Researcher: How does a nanobody grip a helical surface where greasy side chains lie among charged ones? It has to cover the former without leaving the latter short of water or partners. The target here is a phage protein.

Target sequence: MEKSQFEELKNGVQEIIDLMVAKDTKAANNKLLEVSEKLDEFLDHTDEDDDLIEISKYQVLINQLFQKINPEEEGE

Starting nanobody: QLQLQESGPGLVKPSETLSLTCTVSGGSVSEPKYYWGWIRQPPGKGLEWIGHILSSGYTFYNPSLENRVTISVDTSKNQFSLKLSSVTAADTAVYYCAREALRASFGPGDNIDYRGQGTLVTVSS

Predicted structure:
Amino acid sequence: MEKSQFEELKNGVQEIIDLMVAKDTKAANNKLLEVSEKLDEFLDHTDEDDDLIEISKYQVLINQLFQKINPEEEGE
Amino acid sequence: QLQLQESGPGLVKPSETLSLTCTVSGGSVSEPKYYWGWIRQPPGKGLEWIGHILSSGYTFYNPSLENRVTISVDTSKNQFSLKLSSVTAADTAVYYCAREALRASFGPGDNIDYRGQGTLVTVSS
Repeated sequence: MEKSQFEELKNGVQEIIDLMVAKDTKAANNKLLEVSEKLDEFLDHTDEDDDLIEISKYQVLINQLFQKINPEEEGE
Repeated sequence: QLQLQESGPGLVKPSETLSLTCTVSGGSVSEPKYYWGWIRQPPGKGLEWIGHILSSGYTFYNPSLENRVTISVDTSKNQFSLKLSSVTAADTAVYYCAREALRASFGPGDNIDYRGQGTLVTVSS
């Protein structure tokens, strides 16, 4: 994949973080879902190992951000 | 059909290393666009993600466990494994190996498409 496409993901993640700092949980979740859809699109268009590793790094990061935005209590 | 089967000792002494192997049949650990992962469920608690590995060997670990966890893949045996060092009674759980779709996940097990039966590992003196 092109470096410009990963720059788009990087910018999306930064926007999520900025919205979290602003305490705009709804907007942060909406942007997170948008970035997740972009990741799925990139997955559909690449088989290269280096790209898959980079995509997986963003996926782990998105999951971590999701959990920070939406903390769940154990057992419910 | 893809099947995953956990194997390893069911009883581990405190301070030792928990070691499990997952044998994959009906598919390949080298197949791209999947994670090969480990999750566990302590008695009376919810699922806890331990970590996963890409076929390339790149690993991701749960931050709460990362200093004690090693996940590896053996493509020649079509297996992947878990080592968890310095175990205590808190590590007693049912351990599952799993194949995870390589996509974002928003809950425990959200991206799992195949999982083993699970194996109970008890940490006891």

Modeller: The structures and binding outcomes all come from computation, with nothing measured at the bench. Residues are numbered sequentially along each chain, not by an antibody scheme. Each variant is compared with the parent sequence, meaning the best design so far.

Researcher: What does F60G do in the binder's CDR2?

Modeller: Predicted binding is reduced. Phe60 rests against target Ser56, Lys57 and Val60, and glycine probably leaves that patch uncovered, though the variant yields no reliable structure of the complex.

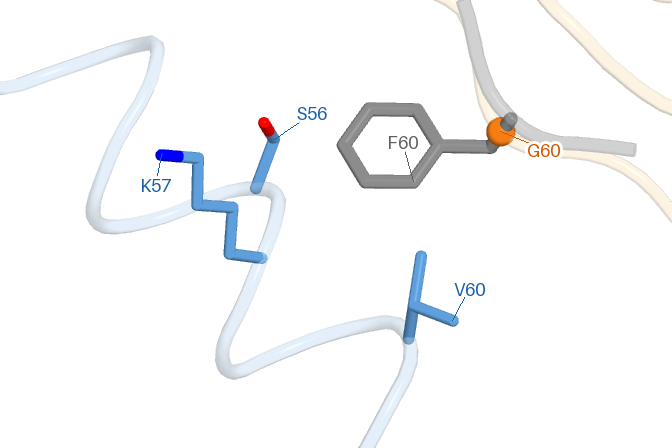
F60G beside target Ser56, Lys57 and Val60, with the old side chain gray, the new one orange and target residues blue. Dashes in these pictures mark polar contacts in a single prediction; the text goes by what most predictions agree on, which may be fewer bonds.

Researcher: And L54Q, in the same loop?

Modeller: Predicted binding is weaker. Leu54 meets target Ile53, a hydrophobic partner that a polar amide presumably suits less well. Where the glutamine would sit is uncertain.

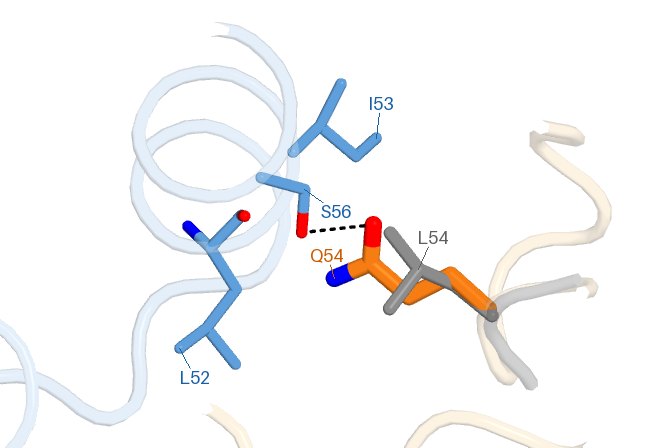
L54Q with target Leu52, Ile53 and Ser56.

Researcher: What about G107Y in CDR3?

Modeller: Predicted binding is greatly improved, and this becomes the parent sequence. Glycine has no lasting contact, whereas tyrosine lies against target Phe66 and Gln67, plausibly burying more surface. Elsewhere, binder Ser56 reaches target Asp49, while binder Ala104 meets target Ser36 and makes a backbone hydrogen bond to Asp40.

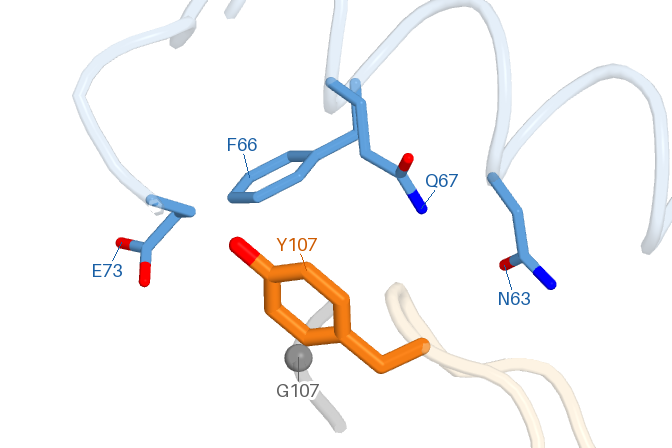
G107Y with target Asn63, Phe66, Gln67 and Glu73.

Researcher: How does K33L fare in CDR1?

Modeller: Predicted binding is much weaker. Lys33 forms a salt bridge with target Asp47 and hydrogen bonds to the backbone of target Leu43 and Thr46. No dependable pose emerges, but leucine can mimic only the hydrocarbon part of lysine, so the missing charged tip is the likely cause.

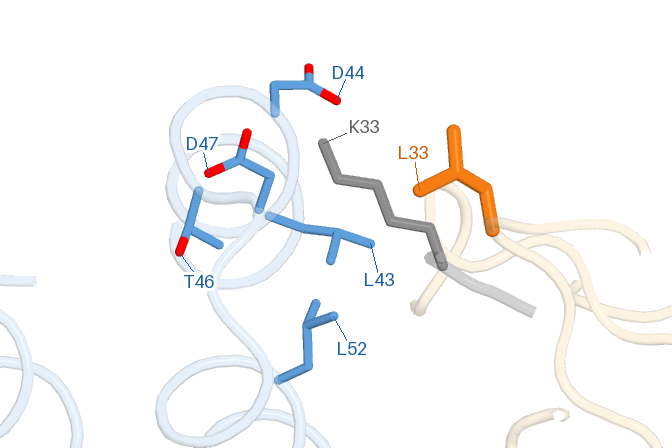
K33L with target Leu43, Thr46 and Asp47.

Researcher: And F106I in CDR3?

Modeller: That sharply reduces predicted binding. Phe106 covers a hydrophobic cluster of target Leu32, Leu33 and Phe66. The smaller, branched isoleucine may fail to span it, although its placement is unresolved.

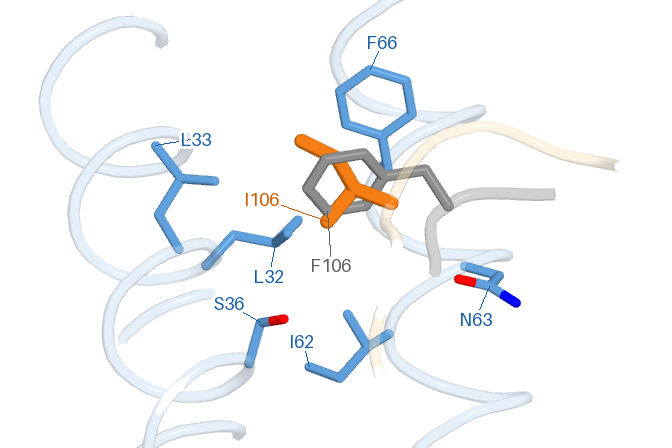
F106I with target Leu32, Leu33 and Phe66.

Researcher: What happens with L54F?

Modeller: Predicted binding is reduced. The ring keeps target Ile53 and adds Leu52, but binder Ser56 loses its contact with target Asp49. Taken with the glutamine result, this suggests that both size and hydrophobicity matter here.

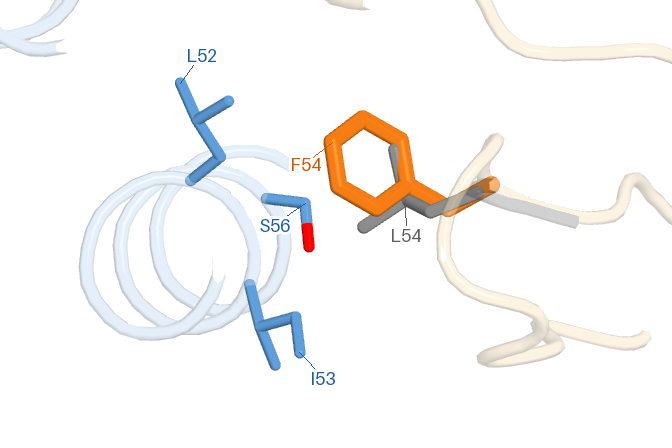
L54F with target Leu52, Ile53 and Ser56.

Researcher: What of S56D in the binder's CDR2?

Modeller: It is far inferior by the score. Serine sits against target Asp49, while aspartate touches target Ile53 instead, perhaps pushed off by the like charge. Binder Tyr35 also loses its hydrogen bond to target Ser56, and a new salt bridge from binder Arg103 to target Asp44 does not compensate.

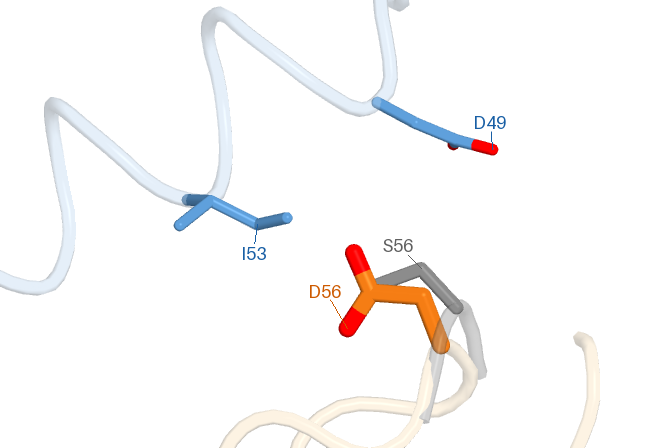
S56D with target Asp49 and Ile53.

Researcher: And P108H in CDR3?

Modeller: Predicted binding is greatly reduced. Proline only grazes target Asn63 and Gln67, and histidine finds no stable partner. However, neighbouring binder Tyr107 comes away from target Phe66 and Gln67, so proline's constrained backbone may hold the loop in shape.

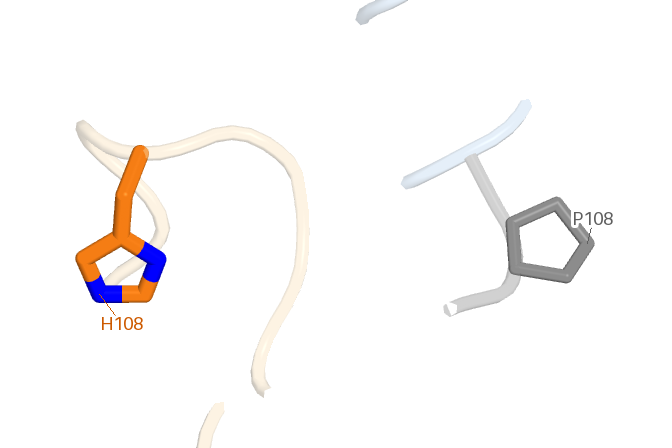
P108H, with the old binder laid onto the new pose.

Researcher: What does Y107S do?

Modeller: It leaves predicted binding much weaker. The ring's contacts with target Phe66 and Gln67 vanish, and serine merely brushes target Glu73. A hydroxyl on a short side chain seems no substitute for an aromatic surface.

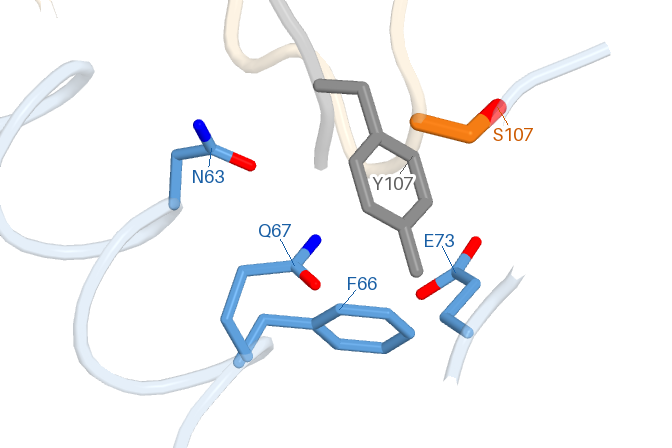
Y107S with target Phe66, Gln67 and Glu73.

Researcher: How about F60N?

Modeller: Predicted binding is stronger, and the change is carried forward. Asparagine trades the ring's broad contact for a hydrogen bond to target Ser56. Binder Tyr35 gains packing against target Gln59, as does binder Tyr58 against target Ser56. Since glycine fares poorly here, the benefit probably involves the amide and not just the removal of bulk.

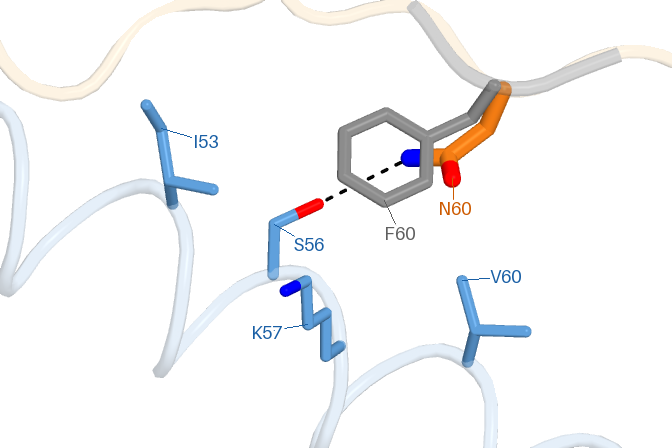
F60N with target Ser56, Lys57 and Val60.

Researcher: And P32K in CDR1?

Modeller: This improves predicted binding and joins the parent sequence. Proline hardly reaches target Asp47 and Leu52. Lysine lies against that leucine and forms a salt bridge with target Asp49, so its long stem and positive tip both appear suited to this acidic edge. Some packing is lost: binder Lys33 and Leu102 leave target Leu52, and binder Tyr35 no longer packs against target Gln59.

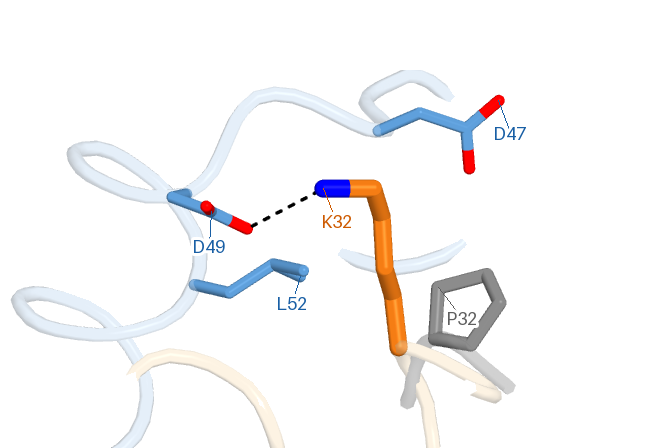
P32K with target Asp47, Asp49 and Leu52.

Researcher: What comes of P108T?

Modeller: Predicted binding is far weaker. Threonine replaces proline's glancing contacts with nothing steady, and binder Tyr107 loses target Gln67, although binder Leu102 regains target Leu52. As with histidine, the likely cost is in how the loop presents its tyrosine.

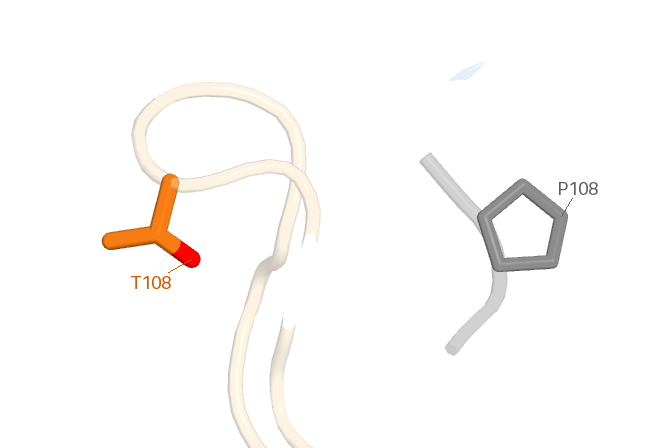
P108T, with the old binder superimposed on the new pose.

Researcher: And Y58F in CDR2?

Modeller: Predicted binding is essentially unchanged, so Tyr58 stays. Either ring lies across target Ile53, Ser56 and Lys57, suggesting that the hydroxyl adds little. Binder Pro108 gains contact with target Asn63, while binder Arg103 loses a backbone hydrogen bond to target Gln59.

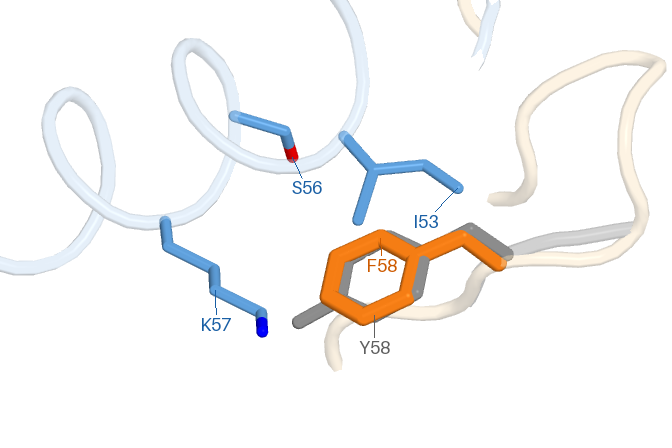
Y58F with target Ile53, Ser56 and Lys57.

Researcher: What about Y107F?

Modeller: The two are about level by the score, and tyrosine is retained. Phenylalanine keeps the contacts with target Phe66 and Gln67. Alongside the serine variant, this points to the ring as the useful part.

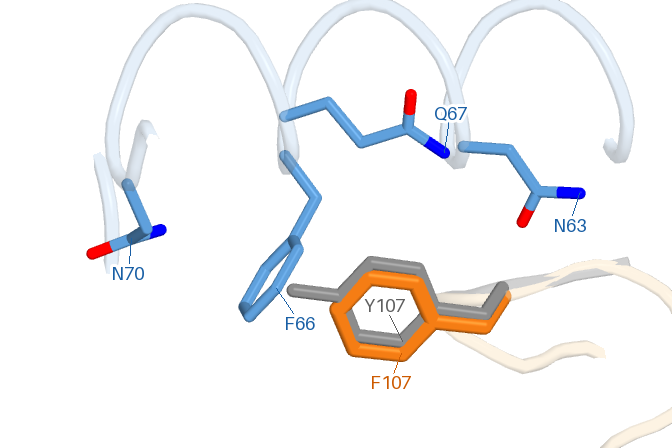
Y107F with target Asn63, Phe66, Gln67 and Asn70.

Researcher: How does S105I fare in CDR3?

Modeller: Predicted binding is reduced. Serine skims target Ile62 and Asn63, and isoleucine skims only Asn63, while binder Tyr107 loses target Gln67. The branched side chain may disturb the loop without earning useful packing.

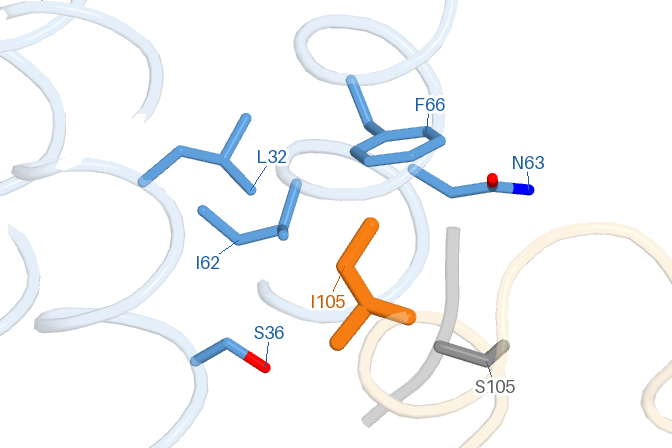
S105I with target Ile62, Asn63 and Phe66.

Researcher: And S105W?

Modeller: It is inferior by the score. Unlike serine, tryptophan settles against target Gln59, Val60 and Asn63. But binder Tyr35 loses its hydrogen bond to target Ser56, binder Tyr58 loses its packing there, and the CDR1 lysines rearrange their contacts. Accommodating the large ring may shift the rest of the interface.

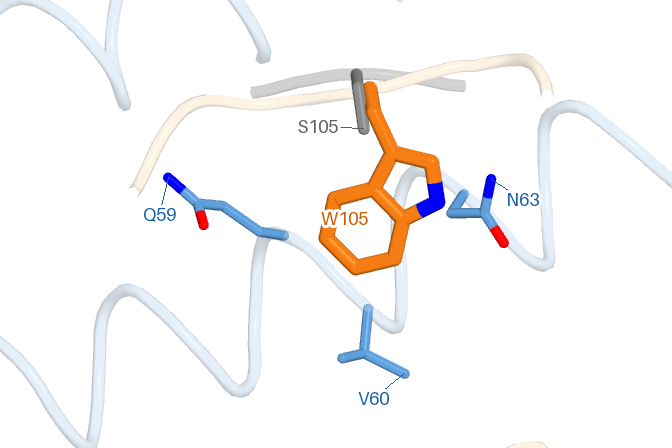
S105W with target Gln59, Val60 and Asn63.

Researcher: What does A104S do in that loop?

Modeller: Predicted binding stays about the same, and alanine remains. Serine preserves the contacts with target Ser36 and Asp40 and adds a hydrogen bond to each. The contacts alone do not explain the lack of gain; the new bonds may simply replace bonds to water.

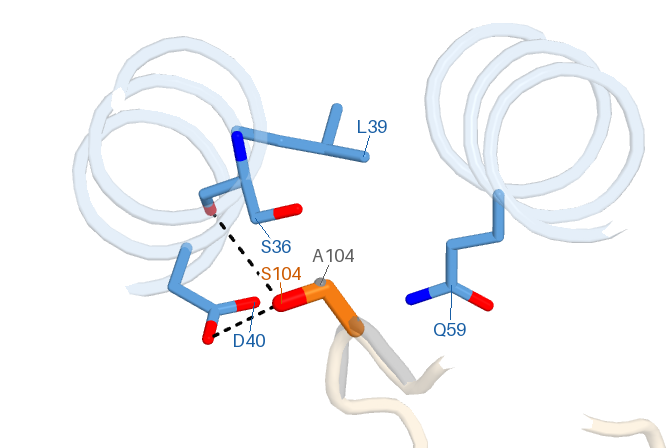
A104S with target Ser36 and Asp40.

Researcher: Which design ranks highest overall?

Modeller: The one carrying G107Y, F60N and P32K. Its predicted binding is much stronger than that of the starting nanobody, and its interface is modelled with confidence.

Final sequence: QLQLQESGPGLVKPSETLSLTCTVSGGSVSEKKYYWGWIRQPPGKGLEWIGHILSSGYTNYNPSLENRVTISVDTSKNQFSLKLSSVTAADTAVYYCAREALRASFYPGDNIDYRGQGTLVTVSS

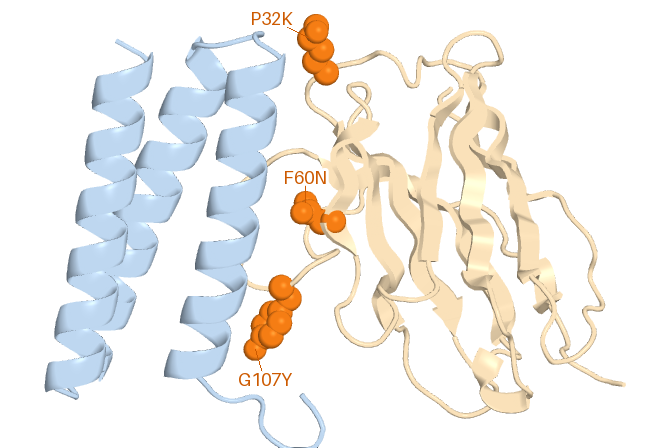
The whole final complex, with the target pale blue, the binder pale orange and the side chains changed from the start as orange spheres.

Researcher: So what does this target want from a binder?

Modeller: The predictions favor lysines at binder positions 32 and 33, facing target Asp49 and Asp47, and aromatic rings at 106 and 107, around target Phe66. Along the target helix between those patches, they favor a medium-sized hydrophobic residue at binder position 54 and a small hydrogen-bonding amide at 60, and accept either tyrosine or phenylalanine at 58.

They also favor keeping binder Pro108 and a small residue at 105, apparently to keep the interface aligned. They disfavor a negative charge at binder position 56 near target Asp49, stripping the side chain from 60, and extra bulk at 54 or 105, where new contacts can come at the expense of existing ones.